# A nanobody against a Nocardioides CdiI protein, mutation by mutation

The starting design was a nanobody resting all three CDR loops against a CdiI immunity protein domain-containing protein from Nocardioides.

Target: METRALRHFMGAYLHQDFDLVGSVEDNLALFVRQSPALAAALSDEVADLLAHPFTDGELERLLDEMGCEASPPVGKTYRDWLTQIADRVRRTTA

Starting nanobody: QVQLVESGGGLVQAGGSLRLSCAASGSISSINSMGWYRQAPGKQRELVATILPGVTLVYADSVKGRFTISRDNAKNTVYLQMNSLKPEDTAVYYCRHRDYAPGTAEDYWGQGTQVTVSS

Predicted complex (target, then binder):
Amino acid sequence: METRALRHFMGAYLHQDFDLVGSVEDNLALFVRQSPALAAALSDEVADLLAHPFTDGELERLLDEMGCEASPPVGKTYRDWLTQIADRVRRTTA
Amino acid sequence: QVQLVESGGGLVQAGGSLRLSCAASGSISSINSMGWYRQAPGKQRELVATILPGVTLVYADSVKGRFTISRDNAKNTVYLQMNSLKPEDTAVYYCRHRDYAPGTAEDYWGQGTQVTVSS
Repeated sequence: METRALRHFMGAYLHQDFDLVGSVEDNLALFVRQSPALAAALSDEVADLLAHPFTDGELERLLDEMGCEASPPVGKTYRDWLTQIADRVRRTTA
Repeated sequence: QVQLVESGGGLVQAGGSLRLSCAASGSISSINSMGWYRQAPGKQRELVATILPGVTLVYADSVKGRFTISRDNAKNTVYLQMNSLKPEDTAVYYCRHRDYAPGTAEDYWGQGTQVTVSS
């Protein structure tokens, strides 16, 4: 399971100061602009990750270990949130 | 385990310019930020400018268009070019280096350098 793009986005963009840039969506747009080839791989990496039967708690732990300091919006699971991130990347890099 | 050496402060008349430098040494994380904060007497320390991972520049609104932050990665040195200085810019300027790691971030601060802008 390849997670290079996912780890980079979580650690280098969604770090402890991500909100100095803005929202998670603002940080994602910045990632796509600054590293388009790596960002293009993100949607497939998320799809591969979500093909595993991880619980939401396991997904949270995985993202935390990658350096993610952001959380899903209230009422959304990590699975839903990652799906939204992948969909947005796919629309902006395709 | 990061040491910071600041230079470039001083006294300058309003409208003048100064250039601050901050060199980092030691064990530097691959994911880090470097920047400048300032603290005026009786006020809280506030962000002036920082370079985030991915070479993203963030400026306080009060300094946009007047201050420019830059970084020389080969020297692990961050610079703050301060133009069109105002008396309101008078403060102690602190270099900040922040290392990011999963679940934690470590801050390193310089000793500070005084900038005084006379009218």

All structures here were computed, and every effect on binding is a prediction drawn from them, not a measurement. Numbering is sequential along each chain and follows no antibody scheme.

In CDR1, Ile31 touched target Gly11. In CDR2, Leu52 lay against target Leu20, Pro53 against Ala12 and His15, and Thr56 against Leu30, while Thr56 and the Gly54 backbone hydrogen-bonded to target Gln34. CDR3 gathered around the target's His15–Gln16–Asp17 loop, with Arg98 and Tyr100 both engaging Asp17, and its Pro102 reached target Glu65 and Gly67.

## Step 1: Gly54→Met

Binder Gly54 offered only its backbone hydrogen bond to target Gln34. Methionine came out ahead in the prediction and entered the working design. It kept that bond and added packing against target His8 and Tyr13, which probably outweighed the loss of Ile31's packing against target Gly11.

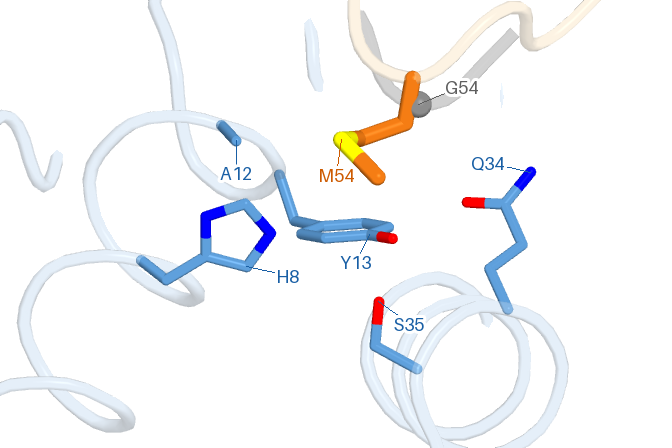
Gly54→Met, with the old residue gray, the new orange, and target His8, Ala12, Tyr13 and Gln34 blue. Throughout, dashed lines are the polar contacts of just the one model drawn; a bond that most other predictions lack is treated as absent in the text.

## Step 2: Met54→Ile

The new methionine, lying against target His8 and Tyr13, was exchanged for isoleucine. Predicted affinity was lower, so methionine stayed. Isoleucine retained those contacts and also pressed against target Ala12 and Gln34. The contacts do not explain the loss, though a β-branched side chain may fit less comfortably.

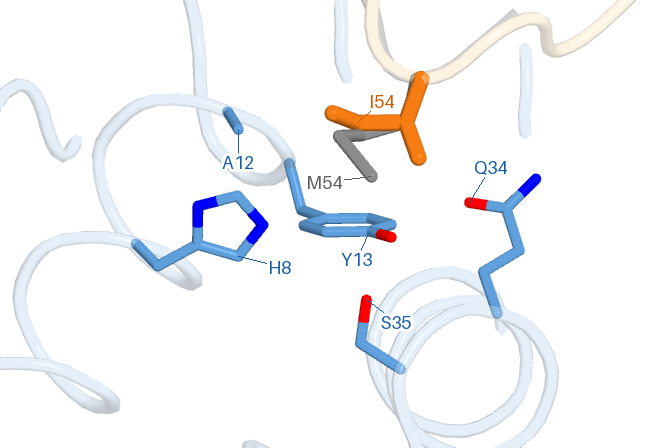
Met54→Ile beside target His8, Ala12, Tyr13 and Gln34.

## Step 3: Thr104→Tyr

In CDR3, Thr104 hydrogen-bonded through its backbone to target Gln16. Tyrosine left the prediction about level and was not kept. The same bond persisted, suggesting that the side chain mattered little.

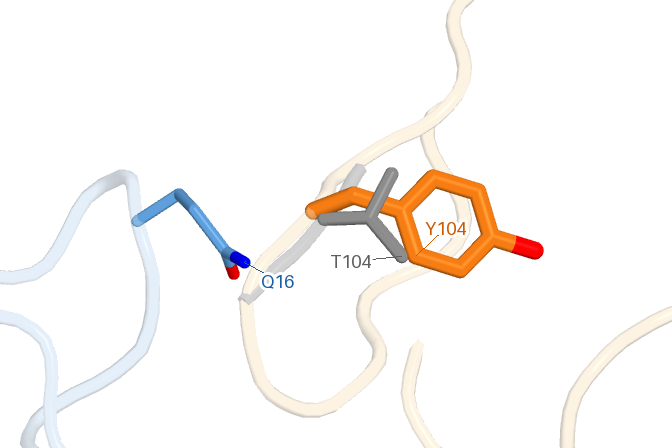
Thr104→Tyr beside target Gln16.

## Step 4: Thr56→Ile

In the working design, Thr56 leaned on target Leu30. With isoleucine the nanobody was predicted to bind better, and the mutation was carried forward. Ile56 reached target Tyr13 as well as Leu30, so a fully nonpolar side chain probably suited this hydrophobic patch.

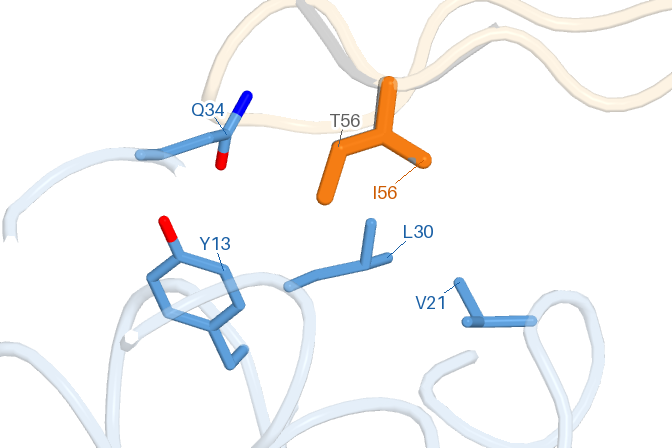
Thr56→Ile among target Tyr13, Val21, Leu30 and Gln34.

## Step 5: Ile31→Arg and Val58→Asp

Binder Ile31 only grazed target Gly11, while Val58 sat against target Leu20. The pair came out far behind in the prediction and was dropped. No reliable binding pose emerged. A carboxylate beside Leu20 could be costly, but neither mutation was tested alone.

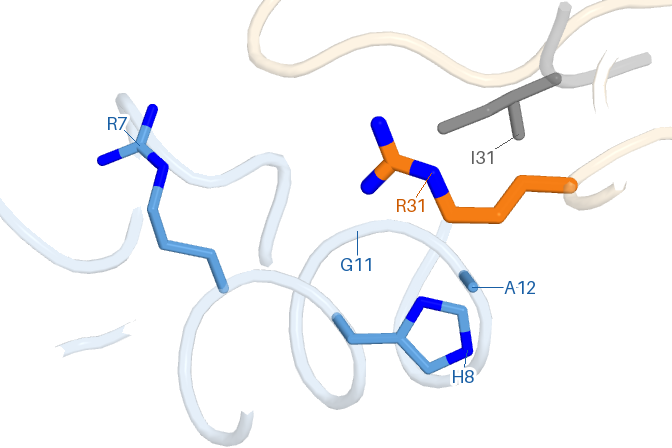
The Ile31→Arg site near target Arg7, His8, Gly11 and Ala12.

## Step 6: Ala105→Gly

Ala105 of CDR3 rested on target Gln16. Predicted affinity was essentially unchanged with glycine, and alanine stayed. Gly105 merely brushed Gln16, and binder Pro102, Gly103 and Thr104 lost contacts with target Glu65, Glu69 and Gln16, respectively. Binder Arg98 gained packing against Gln16, perhaps compensating.

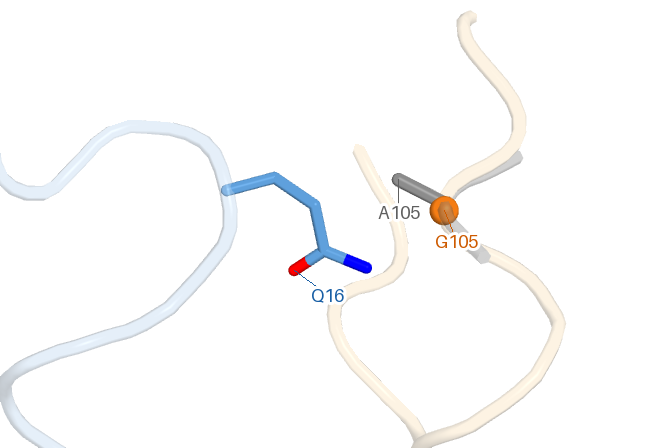
Ala105→Gly beside target Gln16.

## Step 7: Gly103→Lys

The backbone of binder Gly103 hydrogen-bonded to target Glu69. Lysine was predicted to bind about equally well and was not adopted. It preserved that bond and added packing and a salt bridge with target Asp64. The cost of desolvating and ordering a lysine may have cancelled the gain.

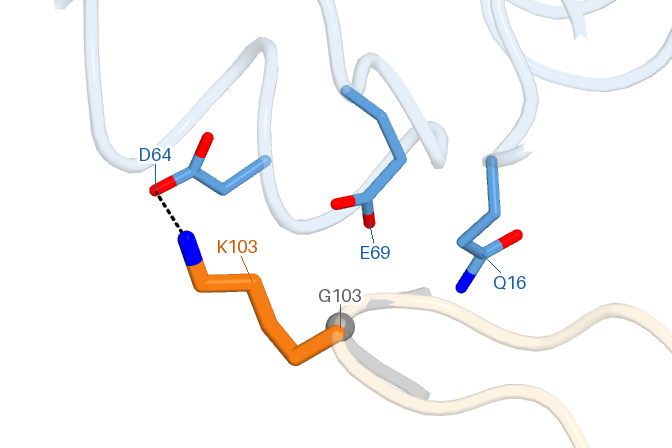
Gly103→Lys with target Gln16, Asp64 and Glu69.

## Step 8: Tyr100→Gln

Binder Tyr100 lay across target His15, Gln16 and Asp17, hydrogen-bonding to the aspartate. Glutamine was predicted to bind worse, so tyrosine remained. Gln100 still touched His15 and bonded to Asp17, adding a bond to the Gln16 backbone, but it covered less of the loop. That thinner packing, along with reshuffled neighboring contacts, probably explained the decline.

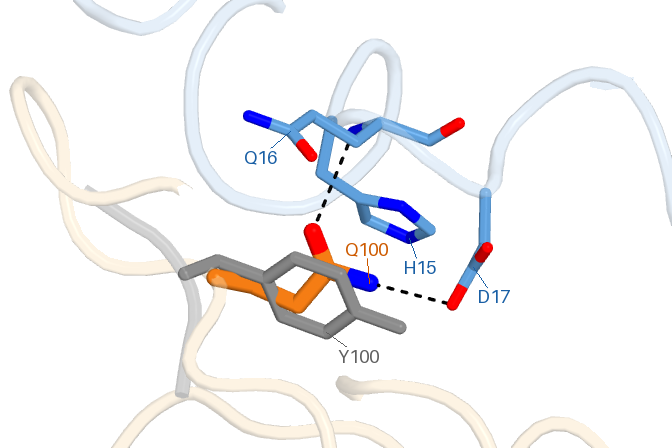
Tyr100→Gln beside target His15, Gln16 and Asp17.

## Step 9: Pro53→Tyr

Pro53 in CDR2 sat against target His15. With tyrosine, predicted affinity was far lower, and proline was retained. The complex could not be modeled with confidence. Plausibly the large ring had no room, or the loop needed proline's rigidity.

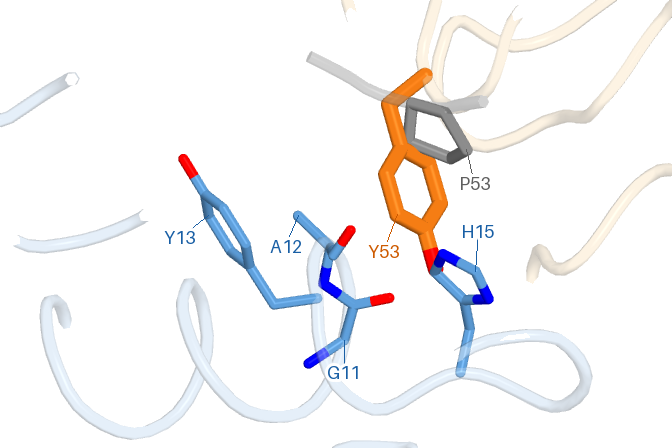
Pro53→Tyr laid onto the earlier design's pose, near target Gly11, Ala12, Tyr13 and His15.

## Step 10: Ile56→Gln

Binder Ile56 bridged target Tyr13 and Leu30. Glutamine fell far behind in the prediction and was discarded. It touched target Val21 and Leu30 but lost Tyr13, supporting the idea that this patch prefers hydrocarbon to polar groups.

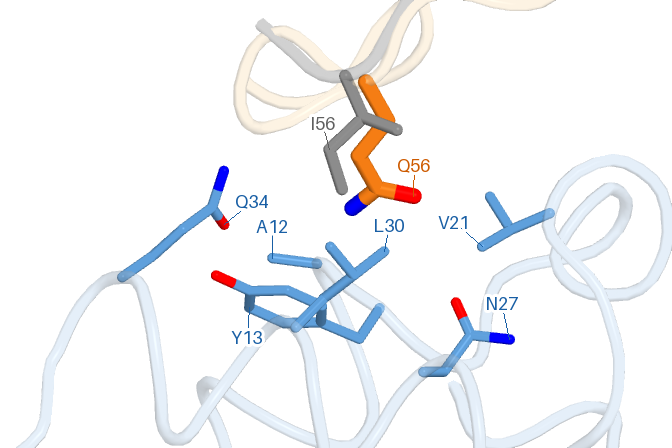
Ile56→Gln among target Tyr13, Val21, Leu30 and Gln34.

## Step 11: Thr50→Asn

Thr50 of CDR2 made only glancing contact with target Leu20. The asparagine variant was predicted to bind far worse and was set aside. Its contact with Leu20 was equally faint, so the interface offered no explanation. Threonine may support the nanobody's own structure.

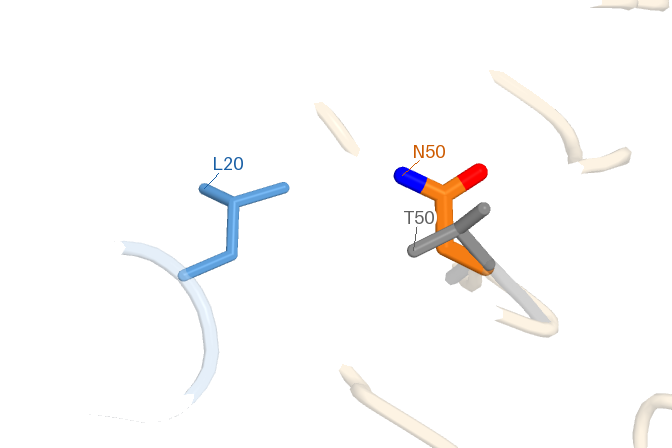
Thr50→Asn near target Leu20.

## Step 12: Leu52→Tyr and Gly103→Arg

Binder Leu52 met target Leu20, and the Gly103 backbone bonded to target Glu69. Together the mutations gave much lower predicted affinity, and neither was kept. There was no trustworthy pose to inspect. Since position 103 had tolerated lysine, tyrosine is the likelier culprit, though this remains unproven.

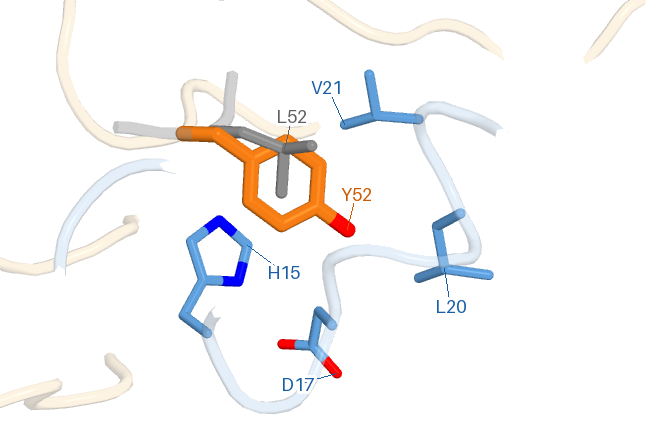
The Leu52→Tyr site near target His15, Asp17, Leu20 and Val21.

## Step 13: Thr104→Gly and Ala105→Gly

Both binder residues contacted target Gln16, Thr104 by a backbone bond and Ala105 by packing. The double glycine came out about even in the prediction, leaving the working design unchanged. Both glycines only skimmed the target, while binder Arg98 again settled against Gln16. These side chains appeared dispensable.

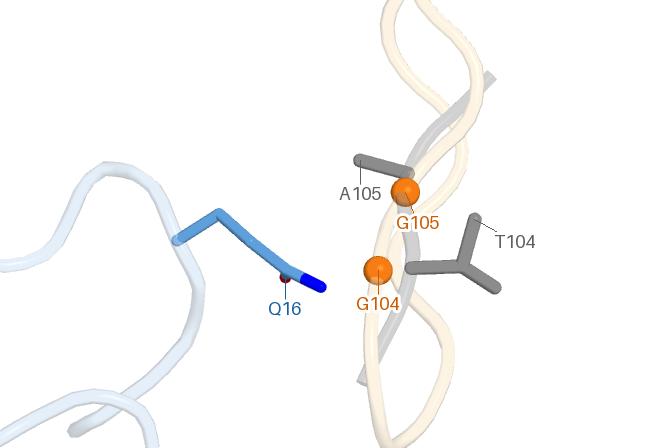
Thr104→Gly and Ala105→Gly beside target Gln16.

## Step 14: Leu52→Phe

Binder Leu52, the partner of target Leu20, became phenylalanine. Predicted binding hardly moved, and leucine stayed. The ring touched Leu20 and target Val21, which binder Ile56 and Val58 now also reached. There seemed to be room for an aromatic ring, but no net benefit from the extra contact.

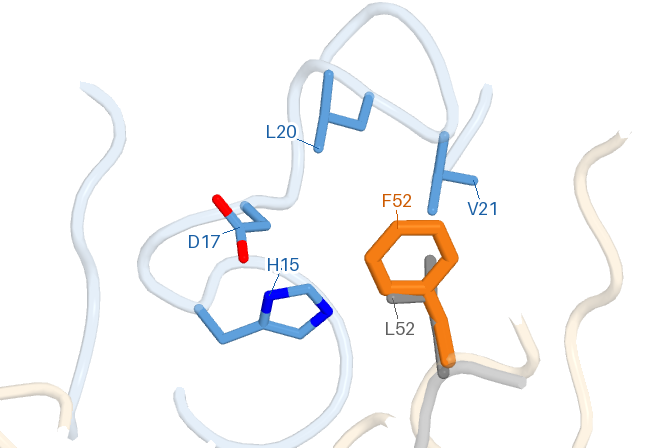
Leu52→Phe with target His15, Asp17, Leu20 and Val21.

## Step 15: Tyr100→Ala

Binder Tyr100, spanning target His15 through Asp17, was replaced by alanine. This variant was predicted to bind far worse and was abandoned. It found no convincing pose, probably because the ring's packing and the hydrogen bond to Asp17 were removed together.

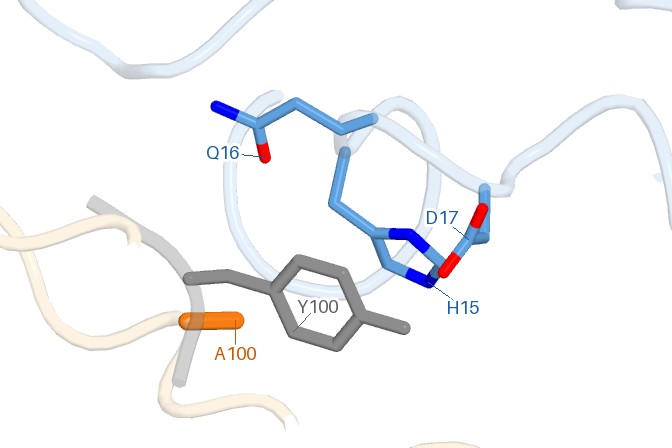
Tyr100→Ala laid onto the earlier design's pose, beside target His15, Gln16 and Asp17.

## Step 16: Ile31→Leu and Asp99→Asn

Ile31 in CDR1 scarcely reached target Gly11, and Asp99 in CDR3 had no consistent target contact. Predicted affinity was higher, and both mutations joined the working design. Leu31 nestled against target Gly11 and Ala12, binder Leu52 gained target His15, and Asn99 still lacked a steady partner. Better packing may have helped, as might removing a negative charge near an acidic target, but the contributions cannot be separated.

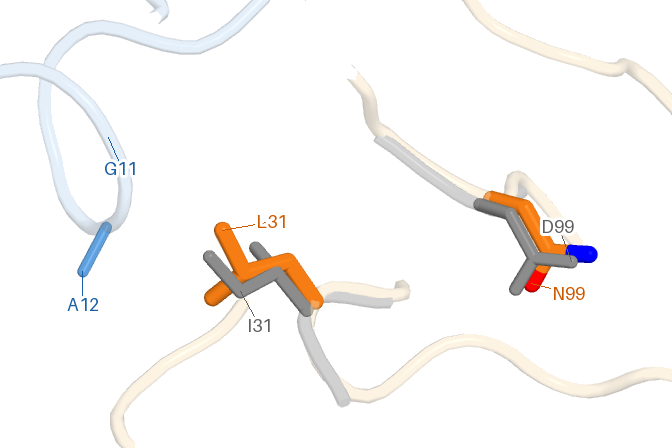
Ile31→Leu and Asp99→Asn, with target Gly11 and Ala12.

## Step 17: Arg98→Lys

Binder Arg98 lay against target Asp17 and formed a salt bridge with it. Lysine came out behind in the prediction, so arginine stayed. Both interactions survived, but binder Ala101, Thr104 and Ala105 lost their hold on target Gln16. Arginine's broader guanidinium group may help position CDR3.

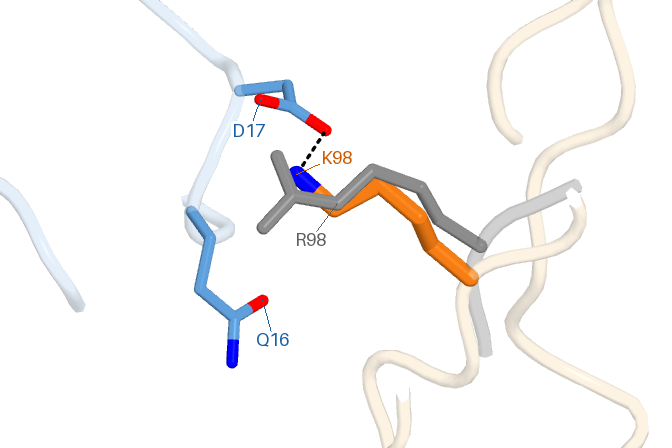
Arg98→Lys beside target Gln16 and Asp17.

## Step 18: Tyr100→Phe

Binder Tyr100 still covered target His15 through Asp17 and hydrogen-bonded to Asp17. Predicted affinity was far lower with phenylalanine, which was not kept. The ring's packing remained, but that bond vanished, as did the backbone bonds from binder Ala101 and Thr104 to target Gln16. Since glutamine had kept the Asp17 bond and suffered less, this polar link probably mattered more than aromaticity.

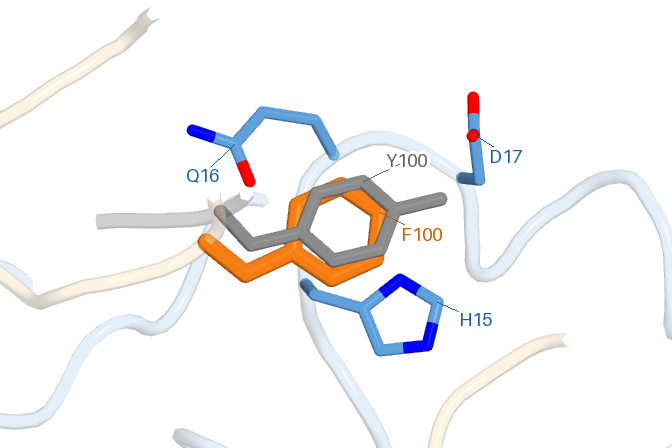
Tyr100→Phe beside target His15, Gln16 and Asp17.

## Step 19: Leu52→Ile

Binder Leu52 now touched both target His15 and Leu20. Its isomer was predicted to bind worse, and leucine was retained. Ile52 held His15 but lost Leu20, while binder Ile56 picked up target Val21. Leucine and phenylalanine both reached Leu20, suggesting that this contact was the important one.

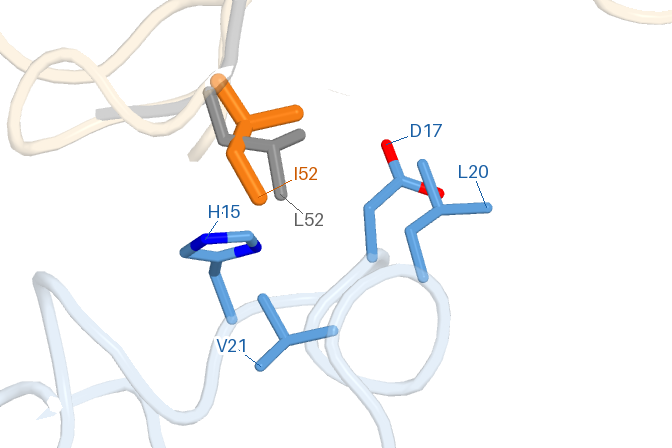
Leu52→Ile with target His15, Asp17, Leu20 and Val21.

## The best design and what this target wants

The best design carried Ile31→Leu, Gly54→Met, Thr56→Ile and Asp99→Asn. It was predicted to bind far better than the start, with a confidently modeled interface.

Final nanobody: QVQLVESGGGLVQAGGSLRLSCAASGSISSLNSMGWYRQAPGKQRELVATILPMVILVYADSVKGRFTISRDNAKNTVYLQMNSLKPEDTAVYYCRHRNYAPGTAEDYWGQGTQVTVSS

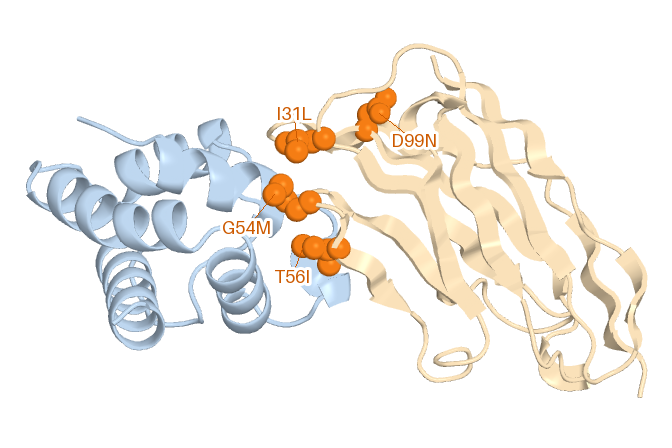
The final complex, with the target pale blue, the binder pale orange and the mutated side chains as orange spheres.

The predictions favor a precise polar grip on the target's His15–Asp17 loop, with binder Arg98 supplying the salt bridge and Tyr100 both a ring and a hydrogen bond. Alongside it they favor a nonpolar CDR2: methionine at 54 against target His8, Ala12 and Tyr13, isoleucine at 56 against Tyr13 and Leu30, proline at 53 against His15, and leucine or phenylalanine at 52 joining Val58 against Leu20. Binder Leu31 and Asn99 are favored as a pair.

They argue against polar side chains at binder position 56, isoleucine at 52 or 54, tyrosine at 53, and even the conservative-looking Thr50→Asn, Arg98→Lys and Tyr100→Phe. Positions 103 to 105 tolerated several substitutions without gaining from them, and extra contacts alone did not ensure higher predicted affinity.